The target is a 2Fe-2S ferredoxin-type domain-containing protein from a bilaterian animal. The site combines an acidic helical stretch, which also presents a leucine and a methionine, with neighbouring loops rich in small residues.

Target sequence: MGQSQTRSRSQCRSKKEEITVNFLNRDGETFTVKAKVGETLLDTVIDNDVDIDGFGACEGTLACSTCHLVFDEDIYESLPEKLDEEEDMLDLAYGLEDTSRLGCQICLTKEMDNMIARVPEGINDARDV

The starting design is a helical minibinder of 91 residues: PPDEFFEKEFEELFKGYVKYAKKQKKSPEELGGIQLEEFLYYLVKYYGPEAAKRFMAYLKKLTGGKREKRRKLIKKLRKYMEKRLKKELNQ

Backbone model:
């Protein structure tokens, strides 16, 4: 059995082509990084050491919601349907929004160049308000 | 225990989470509404992703695999965990 049913780093084929991805953190700061077409947003965060606390705790195995990101509607509408396991974990997530997905399930395409992936509200945001 | 929400495995895991939350000195008010997500993070962090998957499978079993029933169960579970954490963390 060479692959799991989850979209892991090894499951998305790496491409030579790079795109730009913008992570918008909870403080309103943007982290702009280069990402490889065919890799996941989890891979992107790990490979670029993007500073999102606790991100990807289950390493893409669909056992947590720590890679939860929020997308613009055009990006969200372009994504494949969620796996049942992804939807299950999103049901448990704090700060769930209509365009939420788990970053480990997002395989990057050329058309996603300059996309924005927003970090959702967390525990501290809910407490600090 | 008069109101066992969890079968034995998850009761023991939740007791561990309560001890963890006490060591973090978080107040029950700081945890209101989010304790389920914190519990899952605790499971992944300290017991690995398979523990969290078993917990999700347990919730699915309790609801016959029906997502709407599971969402209702999750709402009840959040209230149960909040009540229990308030009791345990205040005493």
């Amino acid at each position: 059995m060479g692959q799991s049913q989850t979209r892991s780093r090894s499951q998305c084929r790496s491409k030579k082509e790079e795109i730009t991805v913008n992570f918008l953190n909870r403080d309103g700061e943007t982290f702009t990084v280069k990402a490889k077409v065919g890799e996941t947003l989890l891979d992107t965060v790990i490979d670029n050491d993007v500073d999102i606390d606790g991100f990807g705790a289950c390493e893409g195995t669909l056992a947590c919601s720590t890679c939860h990101l929020v997308f613009d509607e055009d990006i969200y509408e372009s994504l494949p349907e969620k796996l049942d396991e992804e939807e299950d974990m999103l049901d448990l997530a704090y700060g769930l929004e209509d365009t939420s997905r788990l970053g480990c399930q997002i395989c990057l395409t050329k058309e996603m160049d300059n996309m924005i992936a927003r970090v959702p509200e967390g525990i501290n945001d809910a407490r600090d308000v | 225990p008069p109101d066992e929400f969890f079968e034995k495995e998850f009761e023991e895991l939740f007791k561990g989470y309560v001890k963890y939350a006490k060591k973090q000195k978080k107040s029950p008010e700081e945890l209101g509404g989010i304790q389920l997500e914190e519990f899952l993070y605790y499971l992944v962090k300290y017991y690995g992703p398979e523990a969290a998957k078993r917990f999700m499978a347990y919730l699915k079993k309790l609801t016959g695999g029906k997502r709407e029933k599971r969402r209702k169960l999750i709402k009840k579970l959040r209230k149960y965990m909040e009540k229990r954490l308030k009791k345990e963390l205040n005493q």

All structures and outcomes here are computed predictions, with no experiment behind them. Each step makes substitutions in the incumbent, the best binder so far, and they carry forward only if the variant replaces it.

The first step pairs Ile34His with Arg67Met. Binder loop residue Ile34 lies against target Tyr94 and Ile123, while Arg67, in helix 4, forms salt bridges with target Asp88 and Asp91. Once both are introduced, predicted binding becomes far weaker. The variant cannot be placed reliably on the target, so lost charge pairing is only a plausible explanation.

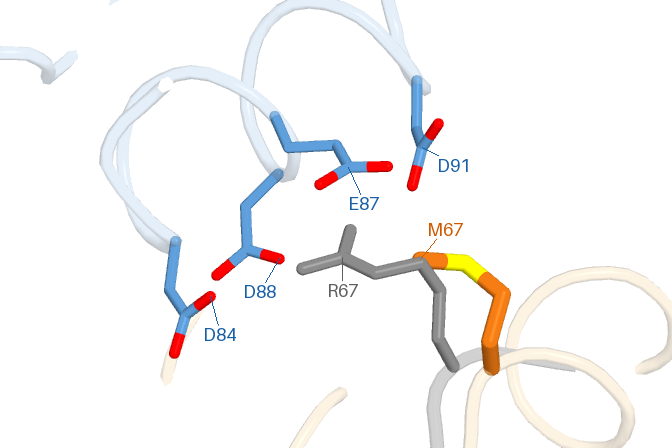
Arg67Met, overlaid on the earlier pose near target Glu87, Asp88 and Asp91, with the old side chain gray, the new one orange and target residues blue. In every panel, a dashed line is a polar contact in that particular model; only those that persist from model to model count as bonds in the text.

Ala52Gly removes a helix 3 methyl group that rests on target Ala63. With this substitution, affinity is expected to increase, and the variant becomes the incumbent. Gly52 only grazes target Ala63 and Met89, but binder Leu40 and Tyr41 now reach target Cys64 and Gly54, respectively. Less bulk may let the neighbouring helix settle closer.

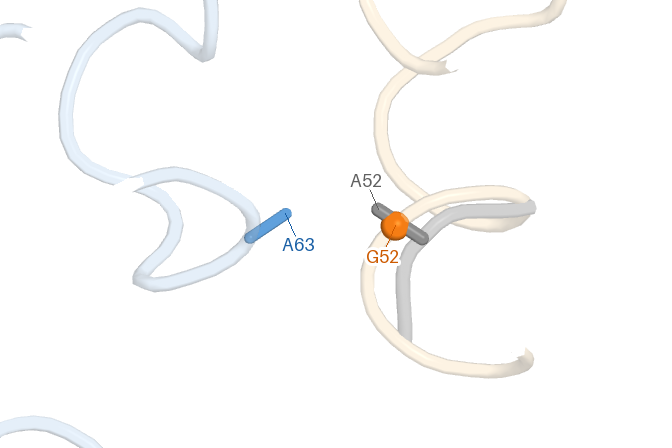
Ala52Gly beside target Ala63.

Next come Lys26Asn, at a loop position with no steady partner, and Arg71Gln, whose helix 4 arginine bridges target Glu87 and Asp91. Judged against the incumbent, the modelled hold is neither firmer nor looser, and neither substitution is kept. Asn26 brushes target Ala126, and binder Arg67 loses its bridge to target Asp88. Gln71 hydrogen-bonds to target Asp91, perhaps compensating for the missing charge.

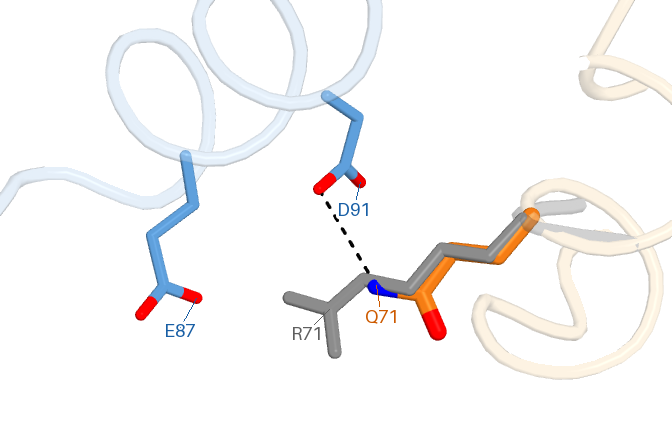
Arg71Gln with target Glu87 and Asp91.

Val44Leu arrives with Lys53Val. In the binder, Val44 of helix 2 sits against target Ala57 and Cys58, and Lys53 of helix 3 hydrogen-bonds to the target's Thr61 backbone and touches its Ala63. With these in place, the design becomes a weaker predicted binder. The hydrogen bond and the Cys58 contact disappear, along with the packing gained through Gly52. Crowding by leucine or valine's inability to make that bond could be responsible.

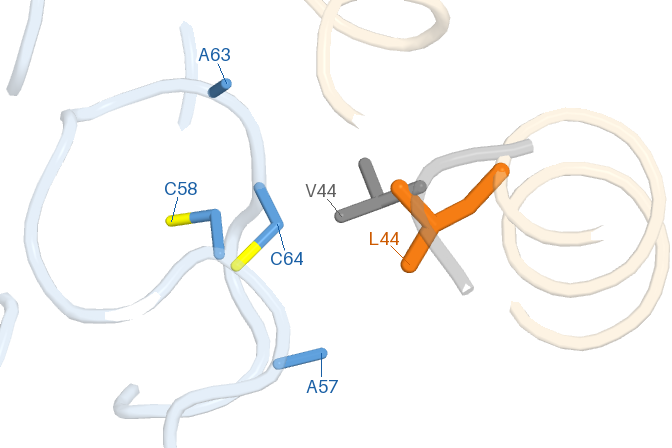
Val44Leu among target Ala57, Cys58, Ala63 and Cys64.

Glu30Gln changes a loop residue with no lasting contact, while Glu37Lys replaces a helix 2 residue that lies against target Tyr94 and hydrogen-bonds to its backbone. Affinity is predicted to decrease. Gln30 remains unengaged, and Lys37 leaves Tyr94 to skim target Ser65 and Leu92, probably because lysine's side chain cannot accept a hydrogen bond.

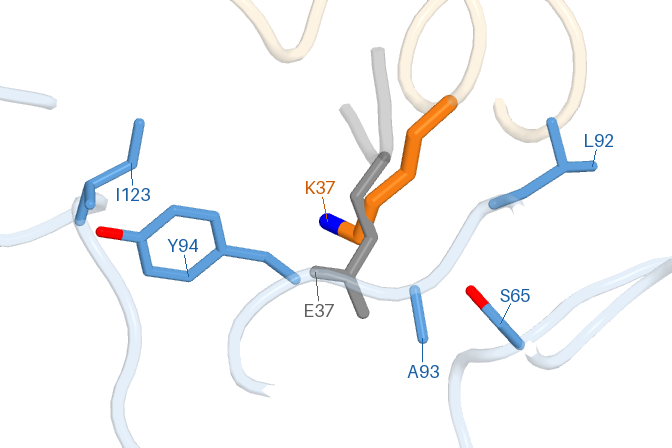
Glu37Lys near target Ser65, Leu92 and Tyr94.

Phe55Val shrinks a helix 3 residue that has no consistent contact with the target. Relative to the incumbent, the computed hold is looser. Valine makes no steady contact either, yet binder Leu40 loses target Cys64, and binder Lys53 its bond to target Thr61. The ring may support the interface from within the binder.

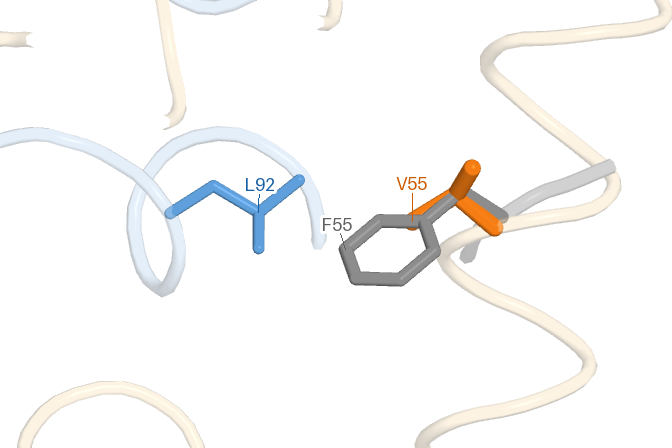
Phe55Val with target Leu92.

Ile34Lys and Glu37Gln alter the binder residues around target Tyr94, with Ile34 now also touching target Gly122 and Glu37 supplying the backbone bond. Once they are introduced, the design is predicted to bind more tightly, and it takes over as incumbent. Both new residues contact Tyr94, Gln37 preserves the hydrogen bond, and binder Arg78 gains one to the backbone of target Asp91. A more positive binder plausibly suits this acidic target, though neither substitution can be credited alone.

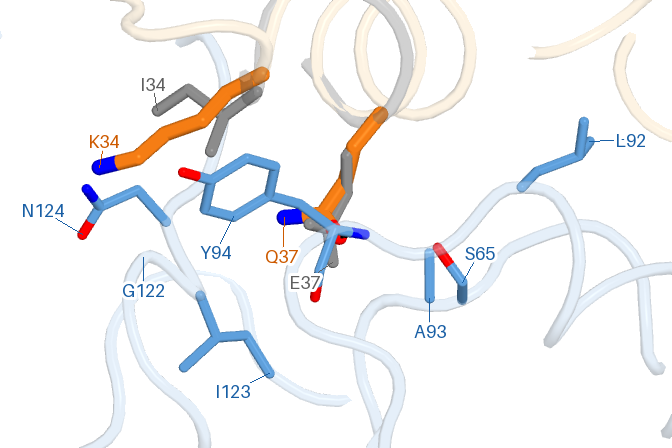
Glu37Gln and Ile34Lys around target Tyr94, Gly122 and Ile123.

Arg67His, on its own, replaces an arginine that now bridges target Glu87, Asp88 and Asp91. Expected affinity falls sharply. His67 touches Glu87 and hydrogen-bonds to Asp91 but forms no salt bridges, and binder Arg71 loses its bridge to Glu87. Histidine, shorter and mostly neutral, seems unable to serve this cluster of acids.

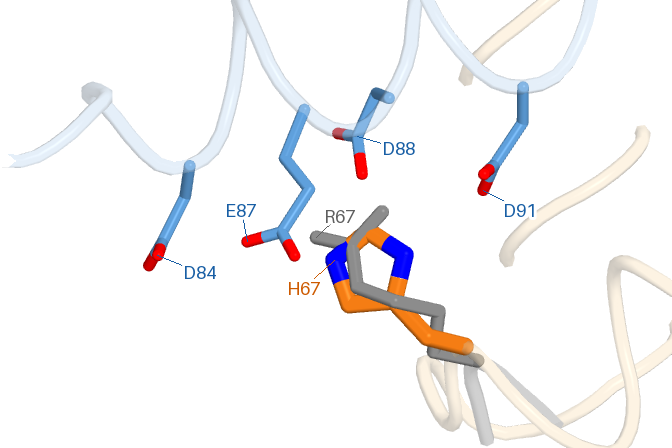
Arg67His facing target Asp84, Glu87, Asp88 and Asp91.

The next step repeats Arg67His at the acidic cluster and adds Lys34Leu, where the lysine rests on target Tyr94. Against the incumbent, the modelled hold is far looser. Leu34 contacts target Tyr94 and Gly122, but His67 again lacks salt bridges, and the added packing apparently cannot make up for them.

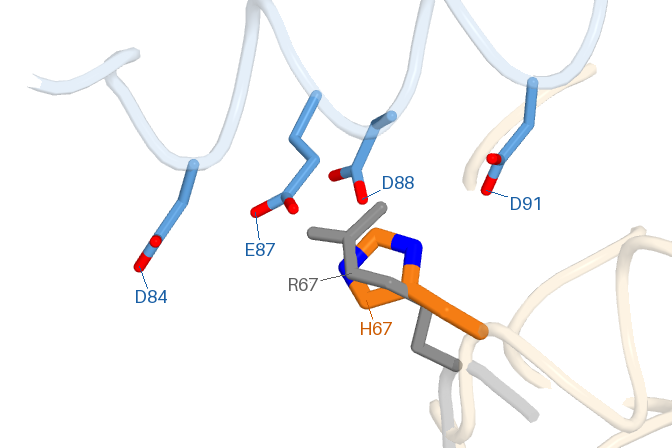
Arg67His in this variant, with target Glu87, Asp88 and Asp91.

Leu36Val shortens a helix 2 residue lying on target Leu92, and Lys53Glu reverses the charge of the residue bonded to target Thr61. Together they make a far weaker binder in the prediction. Val36 still reaches Leu92, but Glu53 hardly meets the target loop, and binder Lys60 switches from target Asp88 to Glu85. Glutamate cannot donate lysine's hydrogen bond and is probably unwelcome near an acidic surface.

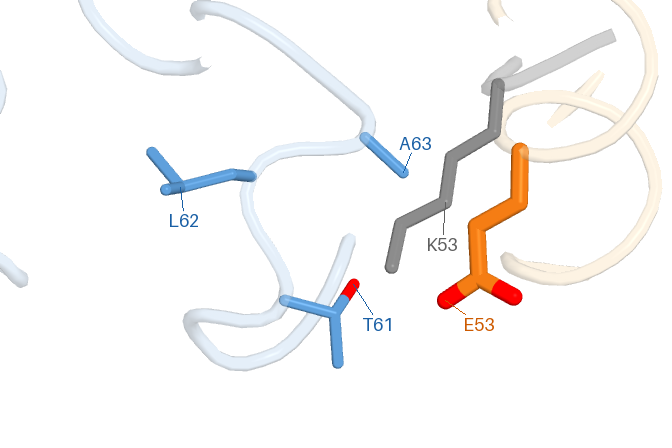
Lys53Glu beside target Thr61, Leu62 and Ala63.

Leu36Asn revisits the contact with target Leu92, accompanied by Glu38Lys, whose helix 2 glutamate touches target Ala126. Affinity is expected to drop steeply. Asn36 and Lys38 make only glancing contact with target Leu92 and Asp128, respectively, and binder Arg78 loses its backbone bonds. A polar amide is likely a poor partner for leucine, although its effect is not isolated.

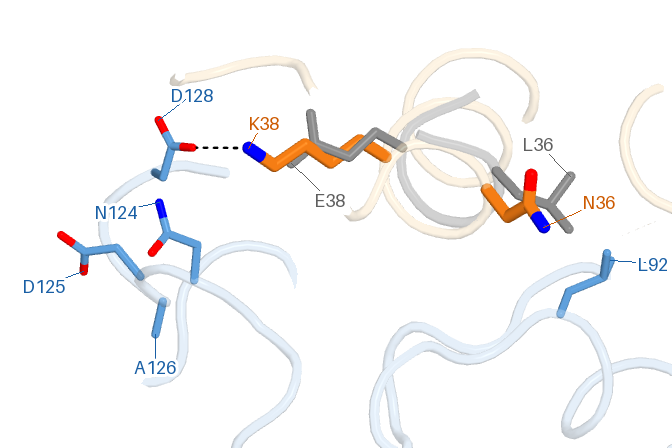
Glu38Lys and Leu36Asn with target Leu92, Ala126 and Asp128.

Lys26Glu is combined with Arg71Tyr. Binder Lys26 now brushes target Asp125, Ala126 and Val129, while Arg71 bridges target Glu87 and Asp91. Compared with the incumbent's, the predicted hold is looser. Glu26 lands near target Glu121, and Tyr71 scarcely reaches Asp91, so repulsion and lost salt bridges may both contribute.

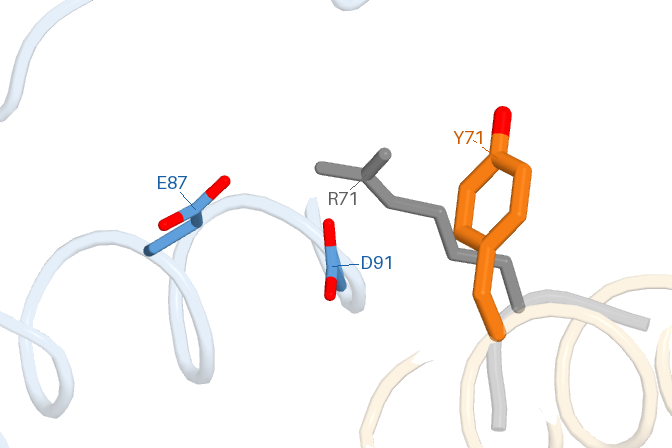
Arg71Tyr opposite target Glu87 and Asp91.

Arg78Gln replaces a helix 4 arginine that hydrogen-bonds to the target backbone at Asp91, Leu92 and Ala93. Once it is introduced, modelled binding is neither tighter nor weaker, and the incumbent stays. Gln78 has no stable partner, while binder Glu38 picks up target Ile123. Those backbone bonds seem to add little net benefit.

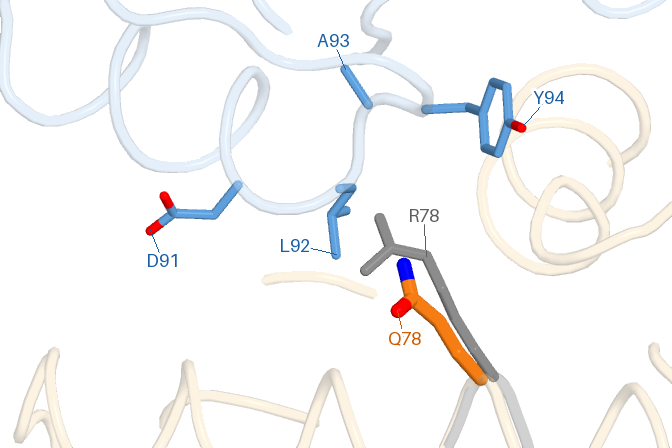
Arg78Gln alongside target Asp91, Leu92 and Ala93.

Val44Ile and Lys53Asn return to the valine on target Ala57 and Cys58 and the lysine bonded to target Thr61. Computed affinity decreases greatly. Ile44 trades Cys58 for target Cys64, Asn53 keeps only target Ala63, and binder Leu40 comes off target Leu92. Again, extra bulk and a lost hydrogen bond are both candidates, with asparagine perhaps too short to reach.

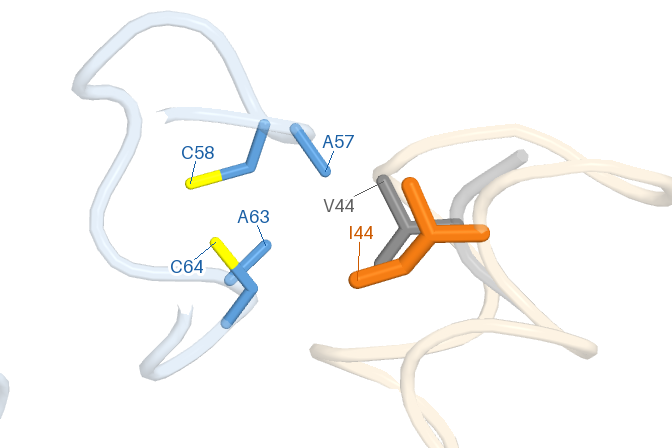
Val44Ile among target Ala57, Cys58 and Cys64.

Lys34Ser and Val44Met change the residues resting on target Tyr94 and on target Ala57 and Cys58, respectively. Set beside the incumbent, the variant has a much looser predicted hold. The binder shifts, Met44 meets target Cys58 and Cys64, Ser34 nearly loses Tyr94, and binder Gln37 gives up its backbone bond. Methionine may push the binder out of position while serine offers little to steady it.

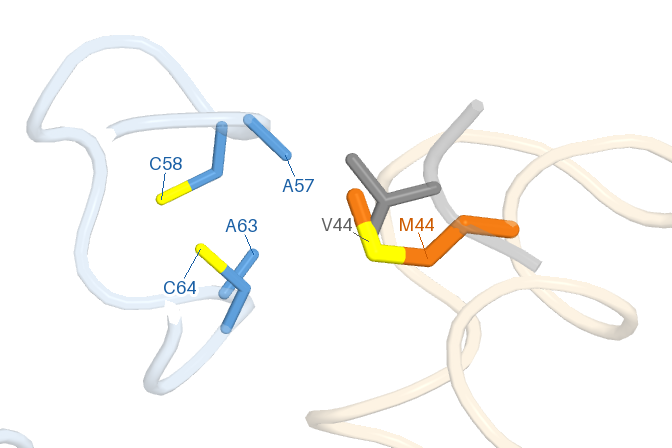
Val44Met with target Ala57, Cys58 and Cys64.

Lys60Ile in helix 3 and Arg70Ala in helix 4 each replace a salt-bridge partner of target Asp88. With both introduced, the binder is predicted to be weaker. Ile60 only grazes Asp88, Ala70 makes no steady contact, and binder Arg67 loses its bridge to target Asp91. The basic residues appear to work as a network.

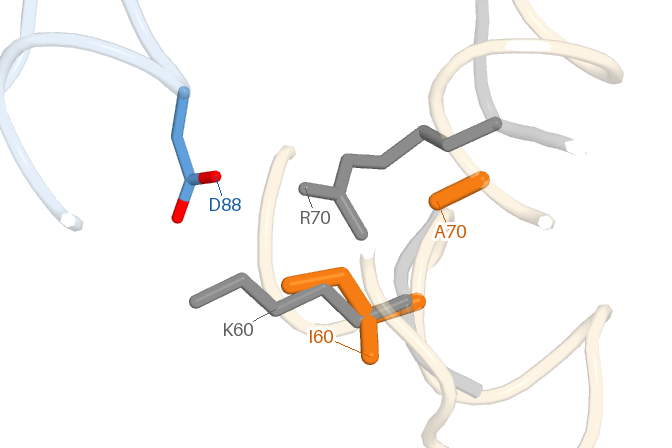
Lys60Ile and Arg70Ala around target Asp88.

Lys26Ile replaces the loop lysine skimming target Asp125, Ala126 and Val129, and Ala51Met enlarges a helix 3 residue with no regular target contact. Affinity is expected to increase, and both are kept. Ile26 lies against target Arg127, which also gains a salt bridge from binder Glu30. Removing a positive charge may let that arginine approach. Met51 stays off the target, so the contacts do not explain any part it plays.

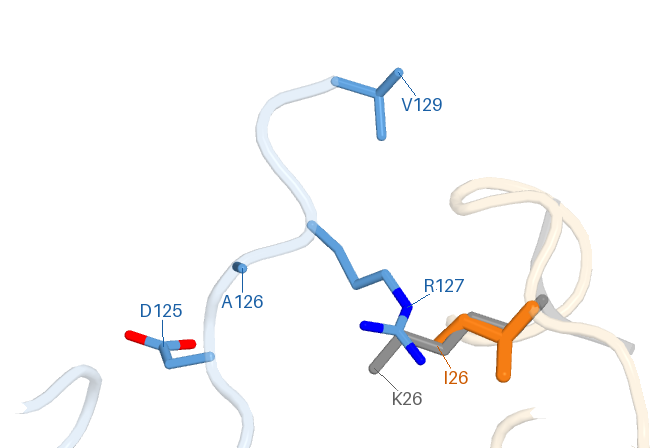
Lys26Ile near target Asp125, Ala126, Arg127 and Val129.

This variant is the best overall and is predicted to bind far better than the start, with a confidently modelled interface. It carries Lys26Ile, Ile34Lys, Glu37Gln, Ala51Met and Ala52Gly.

Final sequence: PPDEFFEKEFEELFKGYVKYAKKQKISPEELGGKQLQEFLYYLVKYYGPEMGKRFMAYLKKLTGGKREKRRKLIKKLRKYMEKRLKKELNQ

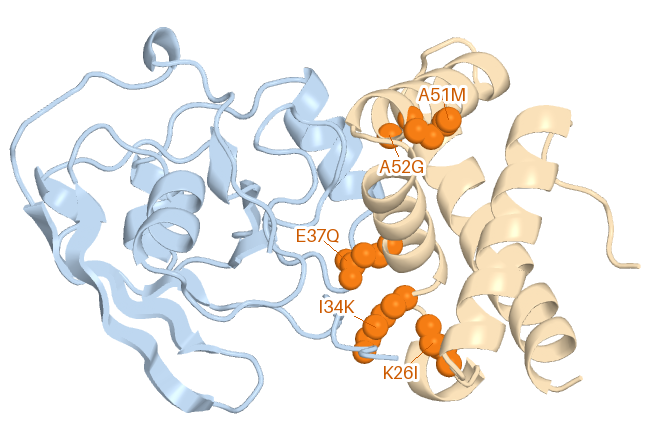
The final complex, with the target pale blue, the binder pale orange and side chains that differ from the start as orange spheres.

The predictions favor long, basic binder side chains facing target Glu87, Asp88 and Asp91. The clearest case is binder Arg67, supported by Lys60 and Arg70, whereas positions 71 and 78 appear to tolerate glutamine. Target Leu92 is best met by a hydrophobic patch, here binder Leu36, Leu40, Phe55, Met56 and Ile74. At target Tyr94, the favored arrangement is a hydrogen-bond acceptor at binder position 37, with Gln37 and Lys34 doing well together.

Against the target loop from Ala57 to Cys64, the models prefer binder Gly52 and the retention of Val44 and Lys53, although the latter two were only changed in combinations. Binder Ile26, adopted alongside Met51, joins Glu30 in engaging target Arg127. The predictions argue against stripping positive charge from around target Asp88, and against variants with acids at binder positions 26 or 53, more bulk at 44, asparagine at 36, lysine at 37 or valine at 55.